The target was the Activator of Hsp90 ATPase homologue 1/2-like C-terminal domain-containing protein from Planctomycetia.

Target sequence: MNSSEVSPARCIQFDVAIPIEAPPERVWQALTLETNAWWLAEFRMVSADSTVTFDLSPGGQGLIETSLDGSFLQWYAVQAYFPQSKKIYLAGYLAADYGGPSTNLLILSVVVTDHGSELQLVDSHHGSVDEKTIASIQEGWQQLFGDGLKRYVEGLC

Starting minibinder sequence: SPDEDRLELSEFFAALFEMRDVFRELYKALRAAEEAGDEEGVERAERRLERLSQLHRELHEQQDREVVAAFFAFLGQ

This is the structural model for those sequences.
Amino acid sequence: MNSSEVSPARCIQFDVAIPIEAPPERVWQALTLETNAWWLAEFRMVSADSTVTFDLSPGGQGLIETSLDGSFLQWYAVQAYFPQSKKIYLAGYLAADYGGPSTNLLILSVVVTDHGSELQLVDSHHGSVDEKTIASIQEGWQQLFGDGLKRYVEGLC
Amino acid sequence: SPDEDRLELSEFFAALFEMRDVFRELYKALRAAEEAGDEEGVERAERRLERLSQLHRELHEQQDREVVAAFFAFLGQ
């Protein structure tokens, strides 16, 4: 009856910083309003022709991938949104199939730099996670935002 | 038969994650070629990324072992 798997729980946090040679307002617009245009094909988990949108409304759908057949994946719910500070707090989950079970808080910020902007991610995971999974997630964010958002904004895609 | 060739969901997700890793390596190759001014390297990486994108679409649309076999053949190139 009470067949259970017991594993140690951990709290692991890492940062990612992606310099982008564009004004912070442009990066912010692309990040929040043009999400589908730069979201990489290999990060589309619902269908090849899915749509990824960033619904930042209170109680809205969050960062969500949808398909015409009704399938969807909510990548993150939006916990907090501060457009004047260009900061978004995201809450999500990893099922056991994806390297969890764990919960996840992701903070996205866009700051000004001498050469344009920097997208900053602070990503923390709580629960059943290990260093290999965290490294894979960290490389994934470099790929999605560095090869996706950055190249899109800089006109290289 | 099509039913014999259909992937289980776990096999499908494993293939998707493997493709994501290969995309990442090809993008690293593209960036390196761009920084080096290696125009042939850029064209080669772009062509491989385009082919992998087609395979990724086919995996979503067909979810069968033929697509996985094509992906492994692509890796051998």

Every structure was modelled, and computation rather than experiment decided whether a change strengthened binding, weakened it or left it alone.

The first mutant was R20->Y/F23->H, and its predicted effect was strongly negative. Both positions lay on the binder's first helix. In the starting design, our initial reference, R20 rested against the target's E42 and F43 and made a hydrogen bond from its backbone to the target's Q143, while F23 also leaned on E42. The mutant could not be placed reliably on the target, so its contacts were unknown, and neither change could be blamed alone.

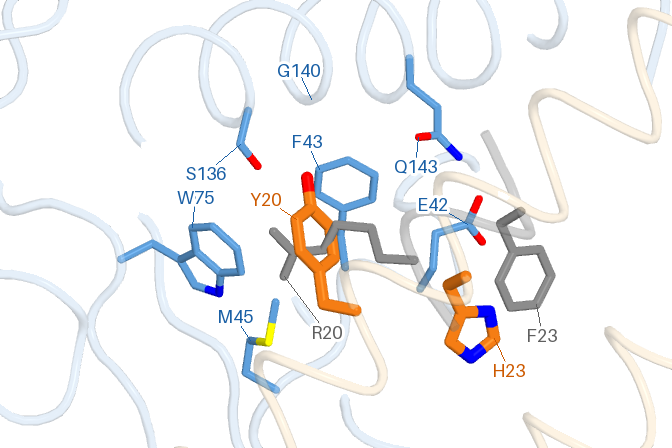
R20->Y/F23->H, with old side chains in gray, new ones in orange and target residues, including E42, F43 and Q143, in blue. In every panel, a dashed line is a polar contact in that particular model; a bond that most other predictions lack is treated as absent in the text.

F23->E had a negative predicted effect. The ring that had lain against the target's E42 gave way to a carboxylate, and the model no longer settled on a trustworthy binding position. Losing a large nonpolar surface while putting an acid beside another acid was a plausible cause.

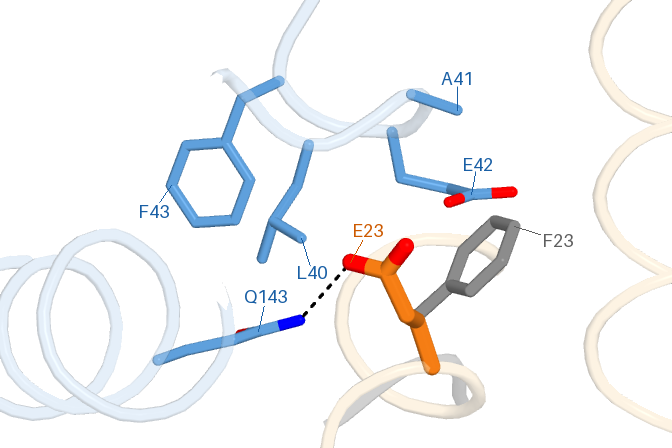
F23->E, shown with the target's A41, E42 and F43.

With R31->Y, the predicted effect was positive. Farther along the first helix, the arginine had formed a salt bridge with the target's D147. Tyrosine gave that up, but lay against the target's R151 and hydrogen-bonded to it. An aromatic ring can offer an arginine a broad surface without bringing a competing positive charge, which may have made the trade worthwhile. This mutant became the reference.

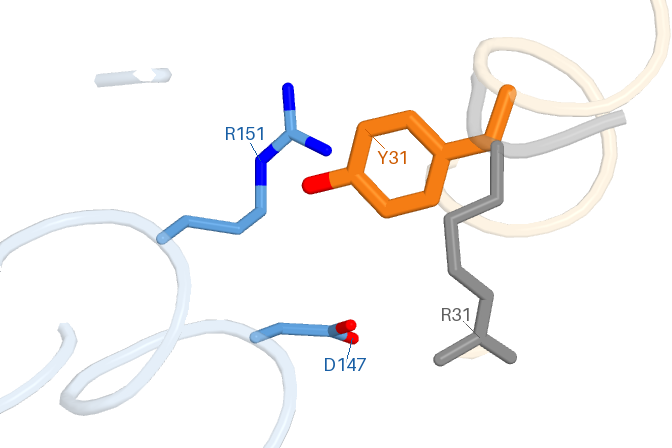
R31->Y beside the target's D147 and R151.

Y27->K/F72->Y gave a strongly positive predicted effect. In the reference, Y27 only grazed the target's E42, whereas the lysine formed salt bridges to both E42 and D147. One turn away, the binder's Y31 added a hydrogen bond to D147. Position 72, on the third helix, had no lasting contact with the target before or after. A positive charge between two acids was the natural explanation, although the two changes were never separated. Both were carried into the new reference.

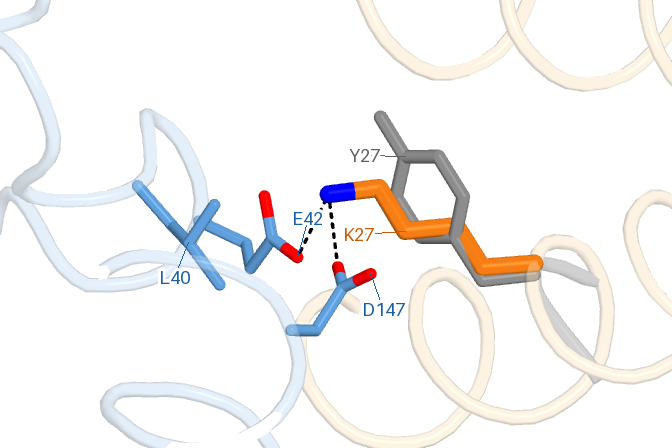
Y27->K among the target's L40, E42 and D147.

For F17->W/R24->K, the prediction was negative. F17, on the first helix, had nestled against the target's M45 and Y98, but the bulkier tryptophan left both and merely brushed the target's S136. At position 24, lysine kept the arginine's salt bridge to the target's E139 and its packing against E139 and Q143, yet lost the hydrogen bond to Q143. Either loss could have mattered, and the reference stayed as it was.

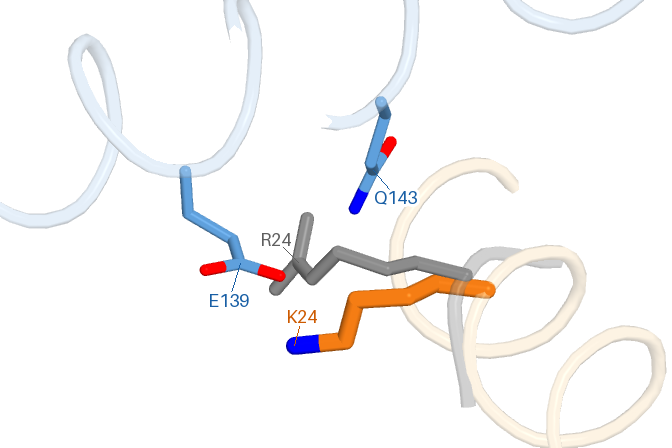
R24->K next to the target's E139 and Q143.

The predicted effect of R24->M was strongly negative. Methionine still lay along the target's E139 and Q143, with a backbone hydrogen bond to Q143, but an uncharged side chain could not keep the salt bridge. Three hydrogen bonds also vanished elsewhere, from the binder's R20, Y31 and H56 to the target's Q143, R151 and A41, respectively. This suggested that the charge at position 24 helped seat the whole binder, and that filling the space was not enough.

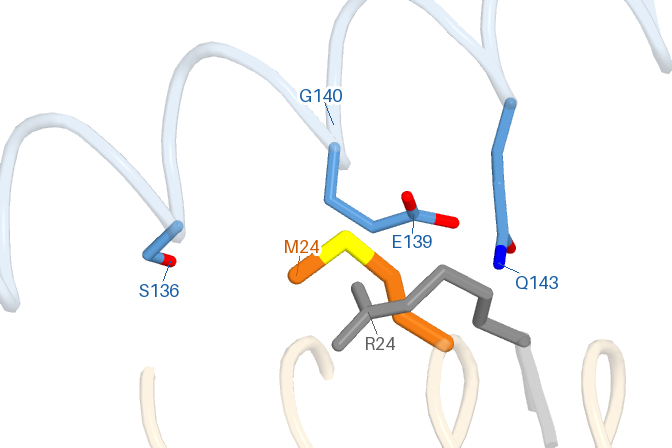
R24->M with the target's S136, E139, G140 and Q143.

Y31->S came out negative in the prediction. By now the tyrosine both packed against and hydrogen-bonded to the target's D147 and R151. Serine also carries a hydroxyl, but it held on to neither residue, and added packing between the binder's H56 and the target's E42 did not compensate. The position apparently needed the reach and surface of the ring as well as a polar tip.

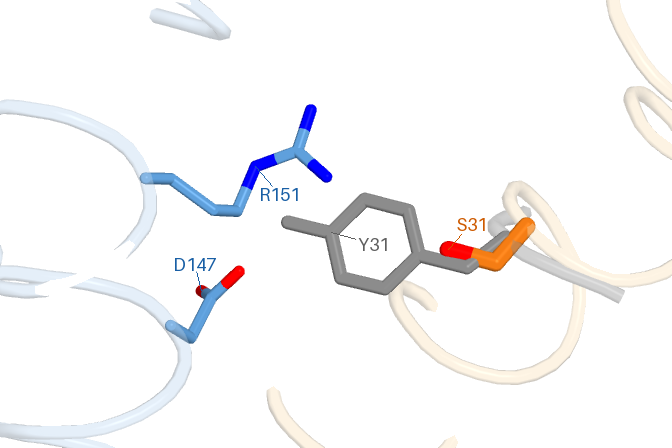
Y31->S near the target's D147 and R151.

F13->M/Y31->E produced a strongly negative predicted effect. F13, early in the first helix, had touched the target's M45, D97 and Y98, and methionine kept only Y98. A glutamate at 31 might have paired with the target's R151, but it found no stable partner, perhaps because the acidic D147 was also nearby. New contacts from the binder's L9 and R20 to the target's D97 and S136, respectively, did not offset the removal of two aromatic rings, whose separate costs were unclear.

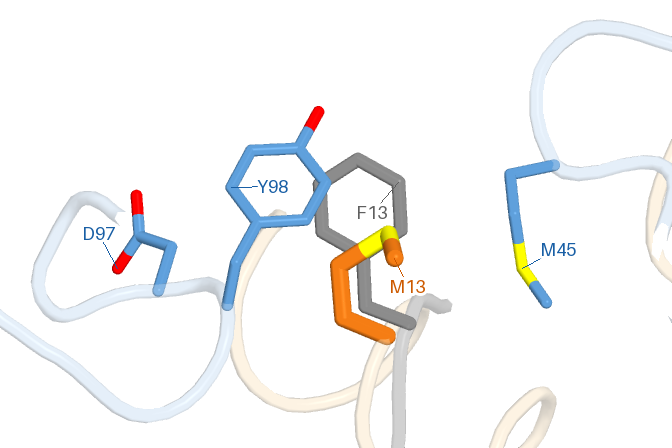
F13->M against the target's M45, D97 and Y98.

The prediction for K27->P/R57->K was strongly negative. K27 had bridged the target's E42 and D147, while R57, on the second helix, had rested on the target's A48 and formed a salt bridge with D49. No dependable complex emerged for the mutant. Proline removed a charge and could have distorted the first helix, which made it the likelier suspect, but the milder change at 57 was not tested alone.

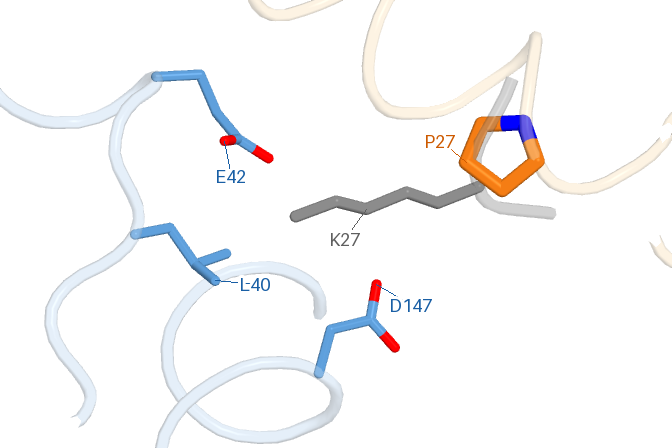
K27->P, drawn with the target's L40, E42 and D147.

F17->R was predicted to be essentially neutral. The phenylalanine's contacts with the target's M45 and Y98 disappeared, and the arginine made no lasting ones of its own. Meanwhile the binder's R20 gained a hydrogen bond to the backbone of the target's E42. Either that made up the difference, or F17 contributed less than its position suggested. The reference kept phenylalanine.

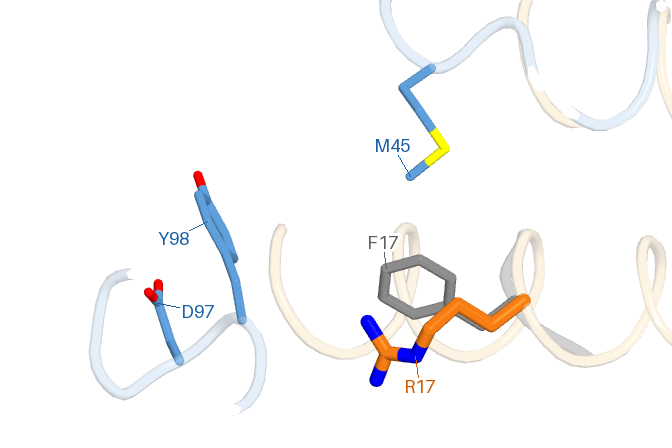
F17->R by the target's M45, D97 and Y98.

R20->A had a negative effect on predicted binding. Alanine still touched the target's E42 and kept the backbone hydrogen bond to Q143, which needs no long side chain. However, it no longer reached the target's F43, and the binder's F13 slipped off the target's D97. The arginine's long side chain therefore seemed to supply packing that a methyl group could not.

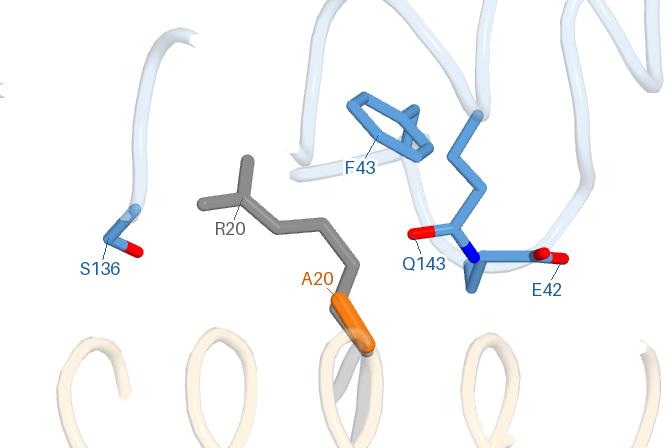
R20->A with the target's E42, F43, S136 and Q143.

For D21->P, the predicted effect was positive. The aspartate, on the first helix, had no persistent contact with the target, and proline only just reached the target's Q143. Around it, the binder's R20 gained a hydrogen bond to the backbone of the target's E42, and the binder's H56 packed against that same glutamate.

Proline usually disrupts the middle of a helix. Here it may have adjusted the helix usefully, or removing a negative charge may have helped near an acidic surface. The contacts did not settle the matter, since each of those two gains had appeared before without an improvement. This mutant became the reference.

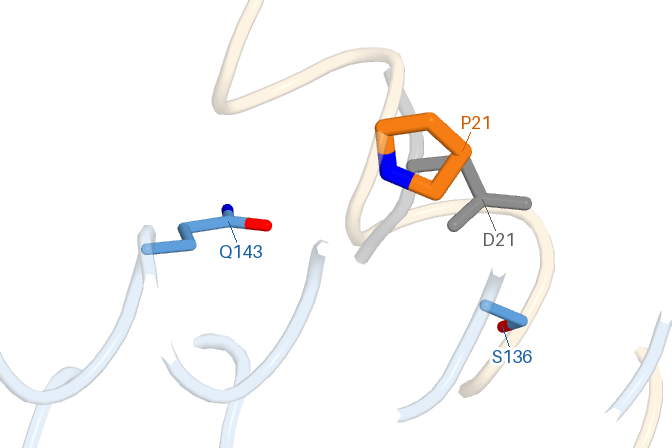
D21->P close to the target's S136 and Q143.

R20->K was negative in its predicted effect. Lysine preserved the charge, the packing on the target's E42 and F43, and the backbone hydrogen bond to Q143, but lost the bond to the backbone of E42. The binder's S10 and F13 also let go of the target's D97 and M45, respectively, although H60, on the second helix, picked up the target's V46. Charge alone seemed insufficient, pointing to a role for arginine's broad, hydrogen-bonding guanidinium group.

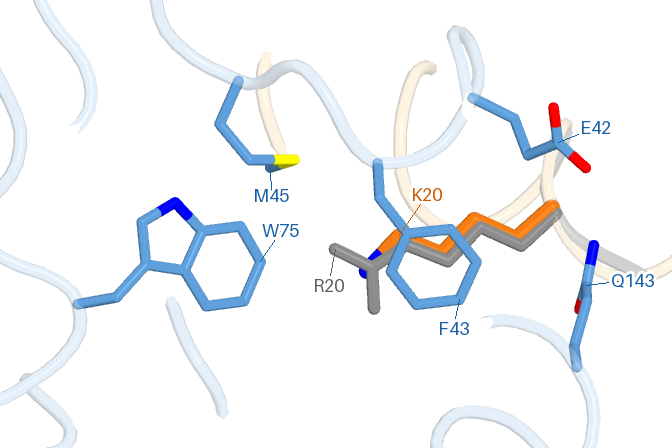
R20->K among the target's E42, F43, M45 and Q143.

F17->I left predicted binding about where it was. Isoleucine stayed against the target's M45 but lost Y98. Together with the earlier arginine, this suggested that position 17 did not need an aromatic ring, and it hinted that R24->K had contributed to the loss in F17->W/R24->K, although tryptophan's bulk might have carried its own cost. The reference was unchanged.

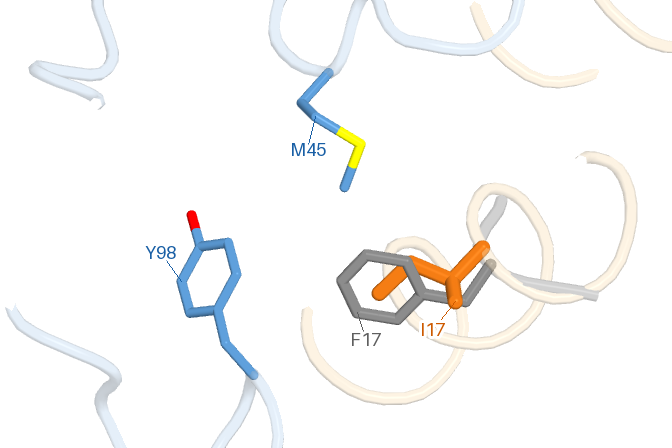
F17->I alongside the target's M45 and Y98.

The predicted effect of G76->A was negligible. This position lay at the end of the third helix, and neither residue engaged the target. Alanine generally favors a helix more than glycine does, but that brought no evident benefit here, and the change was not kept.

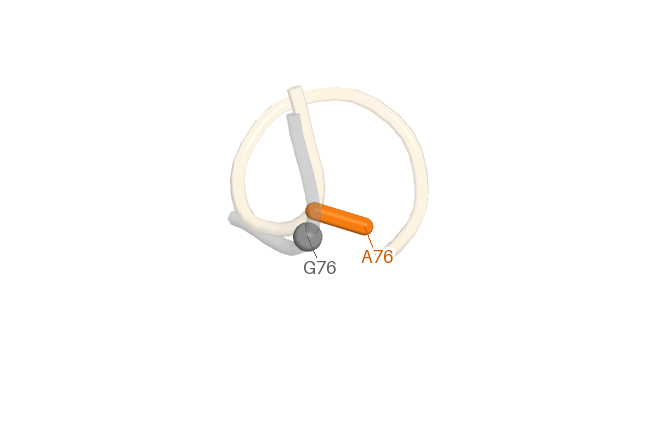
G76->A, with no target residue near enough to be drawn.

With R20->G, the predicted effect was strongly negative. The packing on the target's E42 and F43 and both hydrogen bonds were gone, leaving only a faint touch on the target's Q143. The binder's F13 also lost the target's M45 and D97. Glycine offers no side chain and makes a helix more flexible, which may explain why even the backbone bond retained by alanine and lysine disappeared.

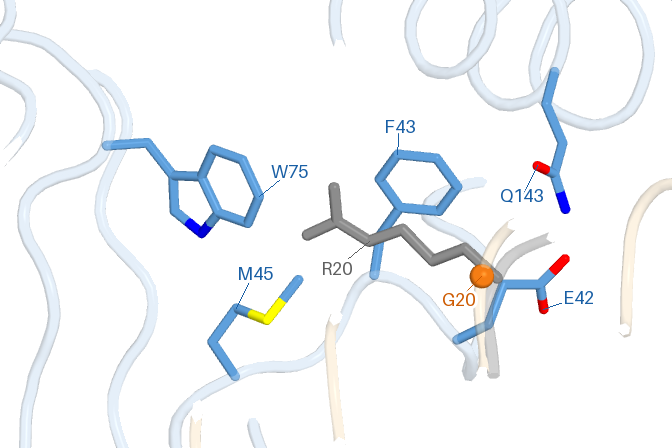
R20->G, shown with the target's E42, F43, M45 and Q143.

S10->D/K27->E gave a negative predicted effect. Aspartate at 10, like serine, lay against the target's D97, now acid against acid. At 27, two salt bridges gave way to a negative charge close to the target's E42 and D147. The binder's R24 swung from its salt bridge with the target's E139 to one with D147 and touched Q142, while the binder's Y31 lost its hydrogen bond to D147. Repulsion at 27 was the most apparent cause, though the change at 10 may have added to it.

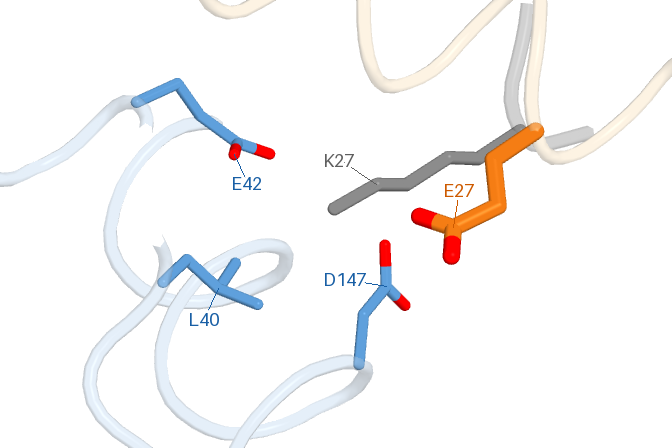
K27->E amid the target's L40, E42 and D147.

Q77->E made no appreciable difference to predicted binding. This was the binder's terminal residue, just beyond the third helix, and it had no regular contact with the target in either form. An extra negative charge seemed harmless away from the interface, but it was not carried forward.

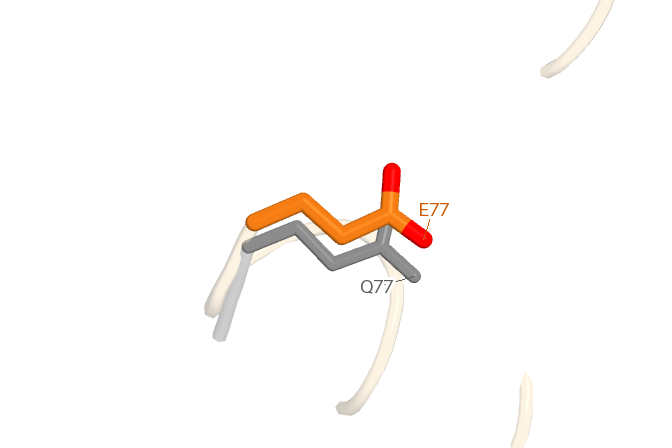
Q77->E, without any target residue close enough to show.

The best design overall was therefore the reference that combined D21->P/Y27->K/R31->Y/F72->Y. Its predicted binding was far better than that of the starting design, and its interface was modelled with confidence.

Final sequence: SPDEDRLELSEFFAALFEMRPVFRELKKALYAAEEAGDEEGVERAERRLERLSQLHRELHEQQDREVVAAFYAFLGQ

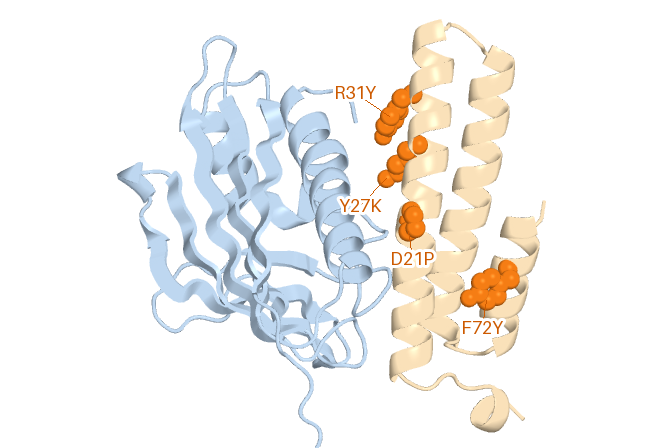
The whole final complex, with the target in pale blue, the binder in pale orange and the side chains that differ from the start as orange spheres.

So what did this target want? The predictions favored a first helix that presented long, positively charged side chains to the target's acids. Arginine at binder position 20 lay across the target's E42 and F43 and bonded to the backbone of E42, and lysine, alanine and glycine all fell short. Arginine at 24 paired with the target's E139, and lysine at 27 bridged E42 and D147. Aromatic rings completed this face, with phenylalanine at 23 against the target's E42 and tyrosine at 31 against D147 and R151.

The binder's F13, L16 and F17 covered the target's M45, with F13 and F17 also reaching Y98, although position 17 tolerated both isoleucine and arginine. On the second helix, H56 and H60 hydrogen-bonded to the backbone of the target's A41 and R44, respectively, and R57 paired with D49, but none of the three was varied alone. Proline at 21 was favored for reasons that stayed uncertain, so it offered no general rule for helices, and changes at the binder's C-terminal end made little difference.

The predictions argued against small side chains at 20 or 31, against losing the charge at 24, and against an acid at 23. With less certainty, because other changes accompanied them, they also disfavored proline at 27 and acids at 27 or 31.